The target was CcbP, a calcium-binding protein from Anabaena.

Target sequence: MSDMELDEVRENRIKNEIIVDAMDKEDRAMGWYYYLDECLNFPFNAKWTKKGRKGTTPKEKVVEVLGMATEEECLRDMVVEVVEVDGSDEDVFTAKLSELQVLETDEETMEALADWYYWLGRGYKF

Starting minibinder sequence: MRPKKLVFSIFVPNKEVVSVIRKLYREKKELRKNFPDYYLLLDRERVEGGYNISGFSLKKRKKQ

Backbone model:
């Protein structure tokens, strides 16, 4: 079920730039991976909301998004590497882009993330 | 996946991993200006005591 309104500009970018030569699910995922890896200006800060156990308060952290995770880690979803802003600089972990609410960053990064959230909001699958 | 070319591989201890990743992404952004026909990709593999970080190049597909 789609809860995002059609956006012809984003539809055209997705079709003609992001997944333009994709032949299967893996190609479509990699199209998004390469697009995001190039257009997101790392690093940037985001609020990470990790769902807790049923009936518990979700955990929220401010993280620094350092870069995309590996190609293999992004075959089913877009995943990034993060570190907690006020935590140990030795603990790099991964988070899904869908779990992040981006904080202040540049317009290019915001536009590319908006394309990804649009894809998710439309309910599109690889 | 299309074949990509290994450019470098280094071991980075846990204490240095965040600073190295930040540096590599800065360098990648600058280097991208000189290689517009390539994706410059970073791969990270957790190993004992740290990470193996590898850099790859992958040629972009051309429009007809």
């Amino acid at each position: 079920m789609s809860d995002m309104e059609l956006d012809e500009v984003r539809e055209n970018r997705i079709k003609n730039e992001i997944i333009v030569d994709a032949m299967d699910k893996e190609d479509r995922a990699m199209g998004w991976y390469y697009y995001l890896d190039e257009c997101l200006n790392f690093p940037f800060n985001a609020k990470w909301t990790k769902k807790g156990r049923k009936g518990t308060t979700p955990k929220e952290k401010v993280v620094e998004v350092l870069g995309m995770a590996t190609e293999e880690e992004c075959l089913r979803d877009m995943v990034v590497e993060v570190v907690e802003v006020d935590g140990s600089d030795e603990d790099v972990f991964t988070a899904k882009l869908s779990e992040l609410q981006v904080l202040e960053t540049d317009e290019e990064t915001m536009e590319a993330l908006a394309d990804w959230y649009y894809w998710l909001g439309r309910g599109y699958k690889f | 996946m299309r074949p990509k070319k290994l450019v470098f591989s280094i071991f980075v201890p846990n204490k240095e991993v965040v600073s190295v990743i930040r540096k590599l992404y800065r360098e990648k952004k600058e280097l991208r200006k000189n290689f517009p026909d390539y994706y410059l990709l970073l791969d990270r593999e957790r190993v004992e005591g740290g990470y193996n970080i590898s850099g790859f190049s992958l040629k972009k597909r051309k429009k007809q």

All structures and binding effects described here were computed, and none was measured.

The first step changed binder Tyr51 to Phe and Leu58 to Phe. For predicted binding to the target, the pair was very harmful. On the binder's third strand, Phe51 settled against target Val92, which the tyrosine had only grazed, and Phe58 kept the contact with target Tyr34. Elsewhere, binder Met1 lost target Leu75 and binder Tyr25 lost target Leu66. The bulkier ring at 58 may have disturbed the fit, but neither change was tested alone.

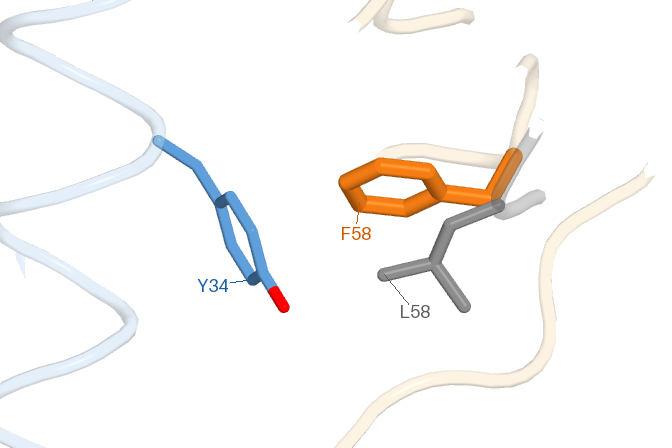
Leu58 to Phe beside target Tyr34, with the old side chain gray, the new one orange and target residues blue. Only one of the repeated predictions is pictured each time, with dashes for its possible hydrogen bonds; only those that persist from model to model count as bonds in the text.

In the presence of Arg22 to Gln and Leu58 to Ile, modelled binding appeared diminished. Arg22, on the binder's helix, had formed salt bridges with target Glu64 and Asp89, whereas neutral Gln22 offered only a hydrogen bond to Glu64. Ile58 still lay against target Tyr34. Removing a positive charge from this acidic patch was a plausible cost.

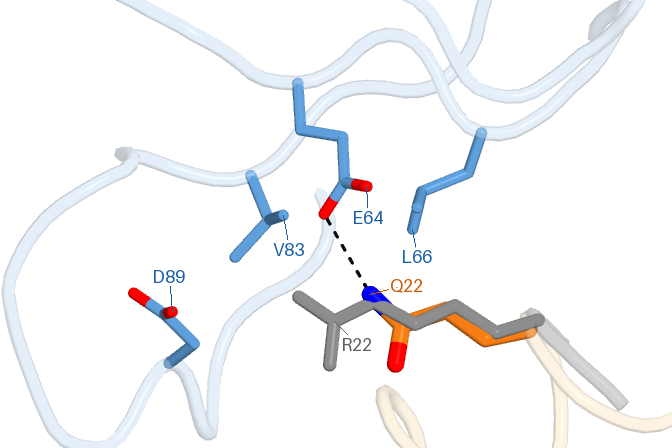
Arg22 to Gln, with target Glu64, Leu66, Val83 and Asp89.

When Asn14 to Thr and Lys60 to Gln were introduced into the incumbent, still the starting design, predicted binding was weakened. Binder position 14 stayed at the fringe of the interface, near target Glu90. In a binder loop, Lys60's salt bridge to target Glu38 became a hydrogen bond, and binder Tyr39 also lost its packing with target Tyr34. The missing charge pair may have contributed.

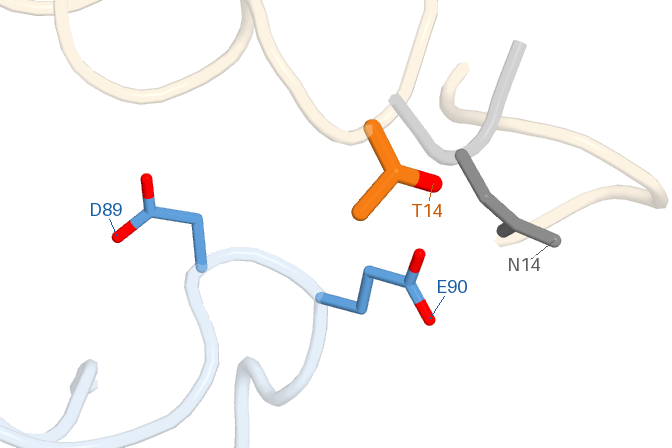
Asn14 to Thr, with target Asp89 and Glu90.

The predicted affinity class for Asn14 to Asp with Tyr25 to Gln was greatly improved, and this design became the incumbent. Binder Asp14 hardly reached target Glu90. On the helix, Tyr25 had lain across target Phe42, Leu66 and Gly67, hydrogen-bonding to the backbone of Met68. Gln25 kept Phe42 and bonded to the backbone of Leu66 instead. A slimmer, flexible amide may have suited that exposed backbone better, although the gain belonged to the pair.

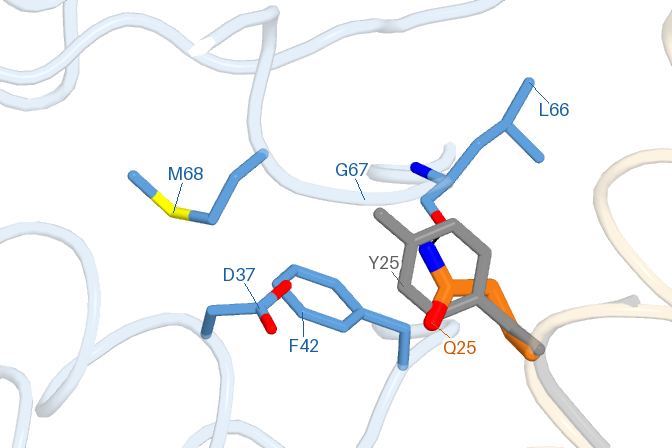
Tyr25 to Gln, with target Phe42, Leu66, Gly67 and Met68.

In the variant with Arg22 to Lys and Leu42 to Phe, the binder's computed hold on the target was essentially unchanged, so the incumbent stayed. Lys22 preserved the salt bridge to target Glu64 and added packing against target Leu66. Binder Phe42, on the second strand, only brushed target Tyr33 and Thr70. Either long, positive side chain seemed adequate at 22.

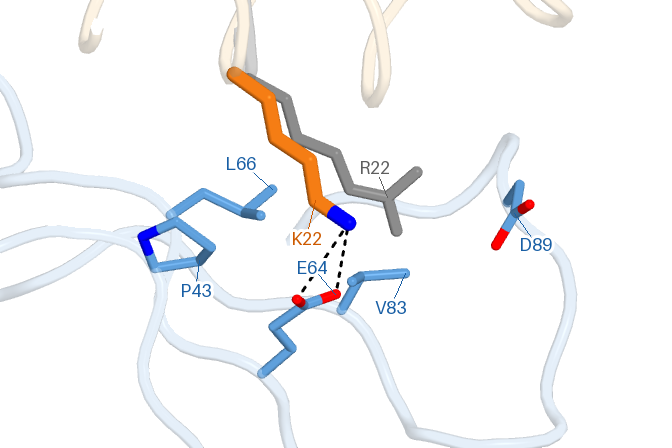
Arg22 to Lys, with target Glu64, Leu66 and Asp89.

For predicted binding, the step combining Lys15 to Ile and Tyr38 to Phe was inconsequential. Binder Ile15 rested on target Glu90 as the lysine had, and binder residue 38 remained marginal to target Glu38 with or without its hydroxyl. Lys15 had made no salt bridge, which may explain why its charge was dispensable.

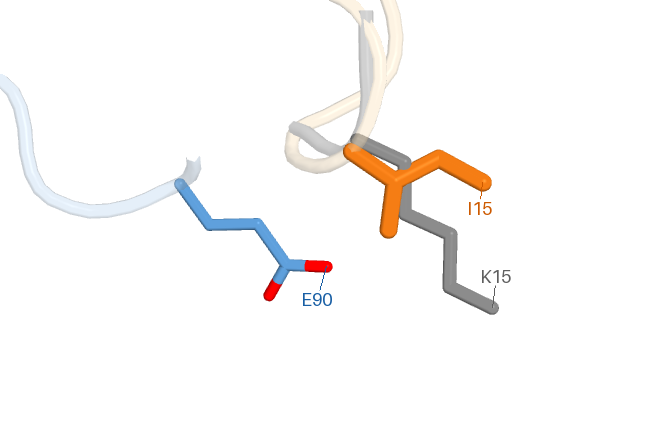
Lys15 to Ile, with target Glu90.

With Tyr39 to His and Asp43 to Glu present, modelled binding appeared enhanced, and both second-strand changes were carried into a new incumbent. His39 kept target Tyr34 but gave up target Glu38. The longer Glu43 packed against target Thr70, though it brought its negative charge close to target Glu71 and Glu72. Binder Met1 also gained packing on target Glu26 and Glu71 and a backbone hydrogen bond to Glu26. The added packing may have outweighed the repulsion.

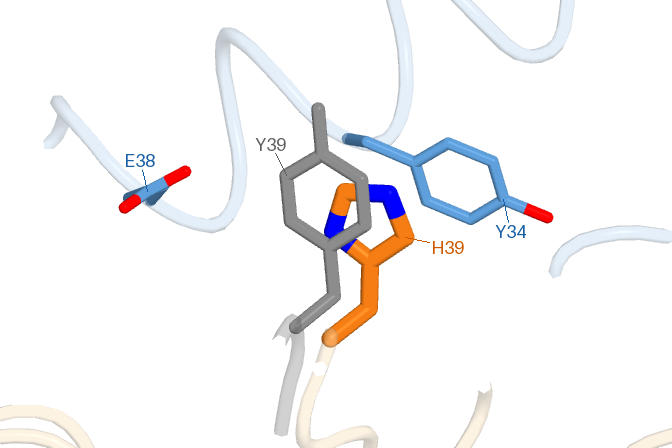
Tyr39 to His, with target Tyr34 and Glu38.

When Arg22 to Trp and Arg32 to Tyr were introduced into this incumbent, predicted binding was weakened. Both helix arginines had made salt bridges, Arg22 to target Glu64 and Arg32 to target Asp37. Trp22 instead lay against target Pro43 and Glu64, while Tyr32 retained only the packing with target Glu38. Aromatic bulk apparently could not replace charge pairing on this acidic surface.

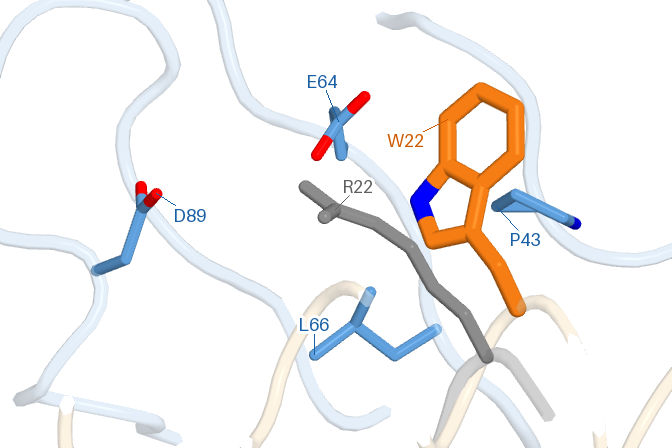
Arg22 to Trp, with target Pro43, Glu64, Leu66 and Asp89.

The computed affinity class for Met1 to Lys with Gln25 to Phe was compromised. At the binder's N-terminus, Met1 had nestled among target Glu26, Met30, Glu71, Glu72 and Leu75, but Lys1 found no lasting contact despite the nearby acids. Phe25 packed on target Leu66, Gly67 and Glu81, without the glutamine's hydrogen bond to the target backbone. Binder Val18 and Ile21 also lost target Leu66. Either change could have been responsible.

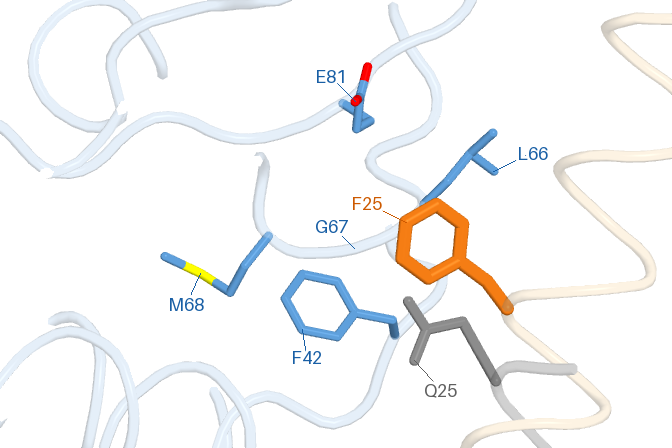
Gln25 to Phe, with target Phe42, Leu66, Gly67 and Glu81.

In the variant with Val18 to Phe and Lys60 to Asn, the binder's predicted hold was much weaker. Val18, on the helix, had fitted against target Leu66, Val83 and Asp89. The larger ring kept Leu66 and Val83 and spread to target Glu90, Asp91 and Val92, while Asn60 lost the salt bridge to target Glu38. The whole binder shifted, and its Met1 came away from target Glu26, suggesting that the ring did not fit the earlier pose.

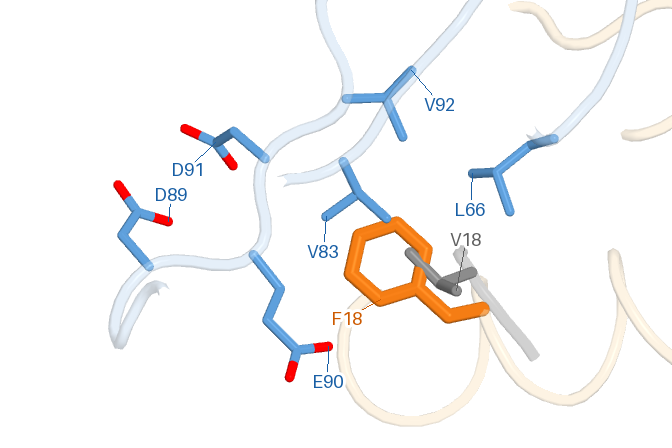
Val18 to Phe, with target Leu66, Val83 and Asp89 through Val92.

For modelled binding, Val18 to Phe combined with Leu40 to Gln was very harmful. Phe18 now touched target Glu64, Leu66 and Val83, and binder Gln25 lost its hydrogen bond to the Leu66 backbone. Binder position 40 only skimmed target Asp37 before and after. A large predicted loss with a different partner change strengthened the suspicion that phenylalanine was too big at 18.

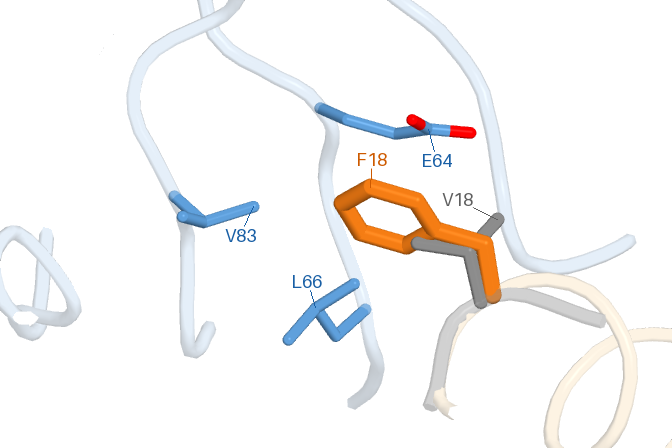
Val18 to Phe, with target Glu64, Leu66 and Val83 and the old binder laid onto the new pose.

In the presence of Arg44 to Tyr and Leu58 to Met, predicted binding appeared diminished. Arg44, on the second strand, had packed on target Glu81 and Val92 and formed a salt bridge with Glu81. Tyr44 kept only the Glu81 packing, while binder Tyr51 picked up Val92. Met58 still met target Tyr34. The contacts did not reveal whether the rigid ring or the loss of leucine mattered more.

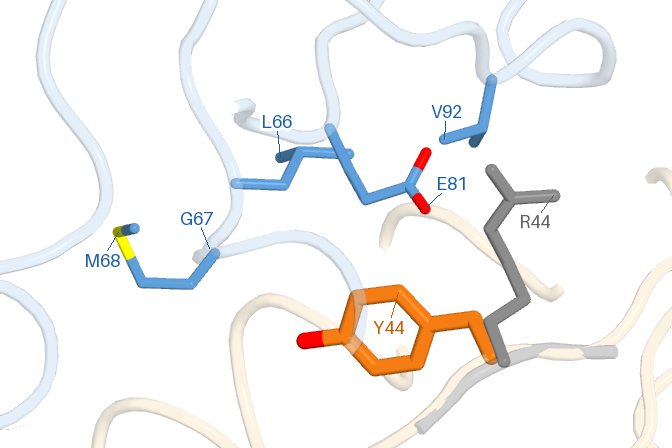
Arg44 to Tyr, with target Leu66, Glu81 and Val92.

When Leu40 to Thr and Arg44 to Met were introduced into the incumbent, computed binding was left essentially unchanged. Thr40 remained peripheral to target Asp37. Met44 gave up the salt bridge but packed on both target Glu81 and Val92, and binder Tyr51 again engaged Val92. A long, flexible chain therefore seemed sufficient at 44, and lost charge alone was an unlikely explanation for the preceding step.

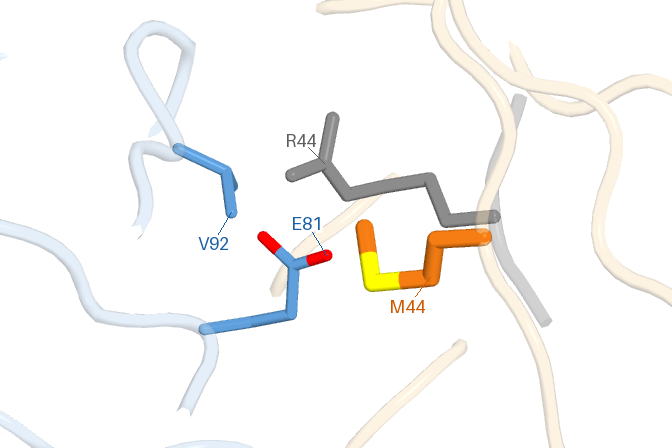
Arg44 to Met, with target Glu81 and Val92.

The predicted affinity class for His39 to Tyr with Glu43 to Thr was compromised. The restored Tyr39 regained target Glu38 alongside Tyr34, and Thr43 kept target Thr70 without the like-charge pairing. However, binder Arg32 lost its salt bridge to target Asp37, binder Leu41 lost target Glu71, and binder Met1 lost packing on target Glu26. The contacts at the changed positions did not explain the decline, though these indirect losses might.

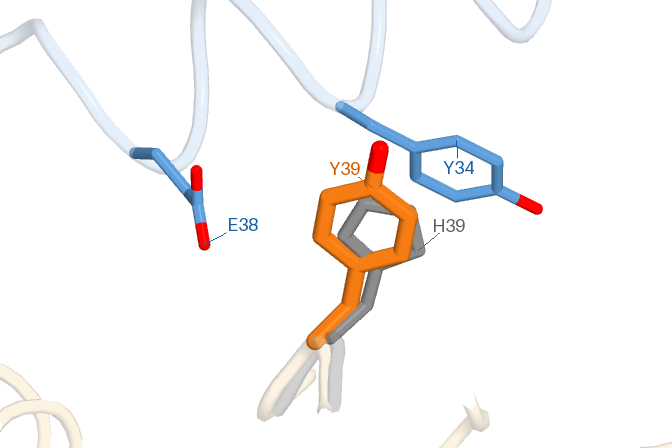
His39 to Tyr, with target Tyr34 and Glu38.

In the variant with Arg44 to Lys and Arg61 to Lys, the binder's modelled hold was about the same. Lys44 retained the salt bridge to target Glu81 and the packing on target Val92. Lys61, in the binder's closing loop, kept the salt bridge to target Asp27. Lysine apparently supplied enough reach and charge at both sites.

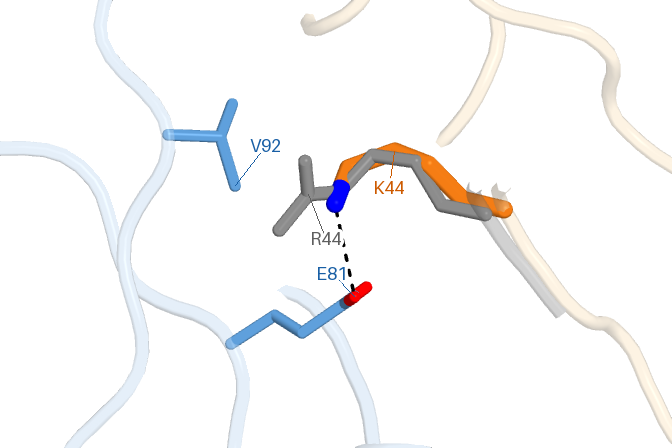
Arg44 to Lys, with target Glu81 and Val92.

For predicted binding, His39 to Ser with Leu41 to Tyr was very harmful. Small Ser39 left target Tyr34 and hydrogen-bonded to target Glu38. Binder Tyr41 kept Tyr34 but traded target Glu71 for Asp37, and binder Met1 lost target Glu26 and Glu72. Shrinking one strand residue while enlarging its neighbour probably spoiled the fit around Tyr34.

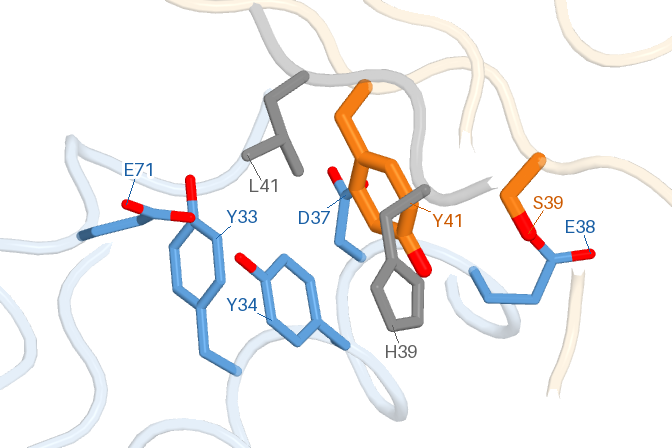
Leu41 to Tyr and His39 to Ser, with target Tyr34, Asp37, Glu38 and Glu71.

The best design overall carried Asn14 to Asp, Tyr25 to Gln, Tyr39 to His and Asp43 to Glu. It was predicted to bind far better than the start, with a confidently modelled interface.

Final sequence: MRPKKLVFSIFVPDKEVVSVIRKLQREKKELRKNFPDYHLLLERERVEGGYNISGFSLKKRKKQ

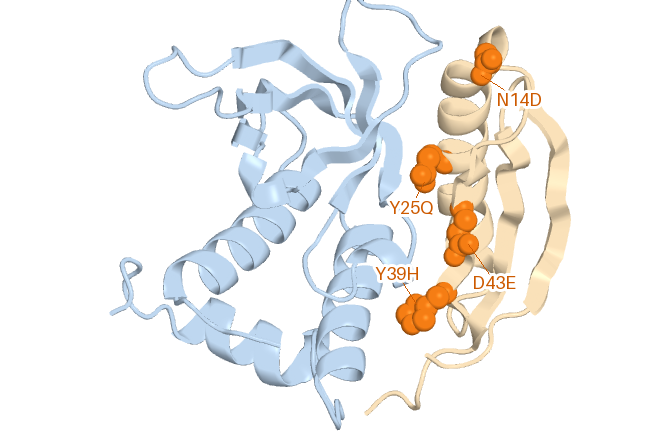
The final complex, with the target pale blue, the binder pale orange and side chains that differ from the start as orange spheres.

Because changes came in pairs, preferences at single positions remained inferences. The predictions favored compact packing at two hydrophobic patches: binder Val18 and Ile21 at the patch formed by target Leu66 and Val83, and binder His39, Leu41 and Leu58 around target Tyr34. They also favored binder Gln25 bonding to the target's Leu66 backbone, Glu43 against target Thr70, and Met1 tucked near target Met30 and Leu75.

On the surrounding acidic surface, the predictions favored Arg or Lys at binder 22 for target Glu64 and at 61 for target Asp27, with Arg32 kept for target Asp37 and Lys60 for target Glu38. Binder position 44 accepted Arg, Lys or Met, and positions 15, 38 and 42 tolerated the changes tried. The changes to avoid, on these predictions, were aromatic rings at 18, 22, 25, 32, 41 or 44, neutral residues at 22 or 60, lysine at 1, serine at 39, and the tested replacements of Leu58.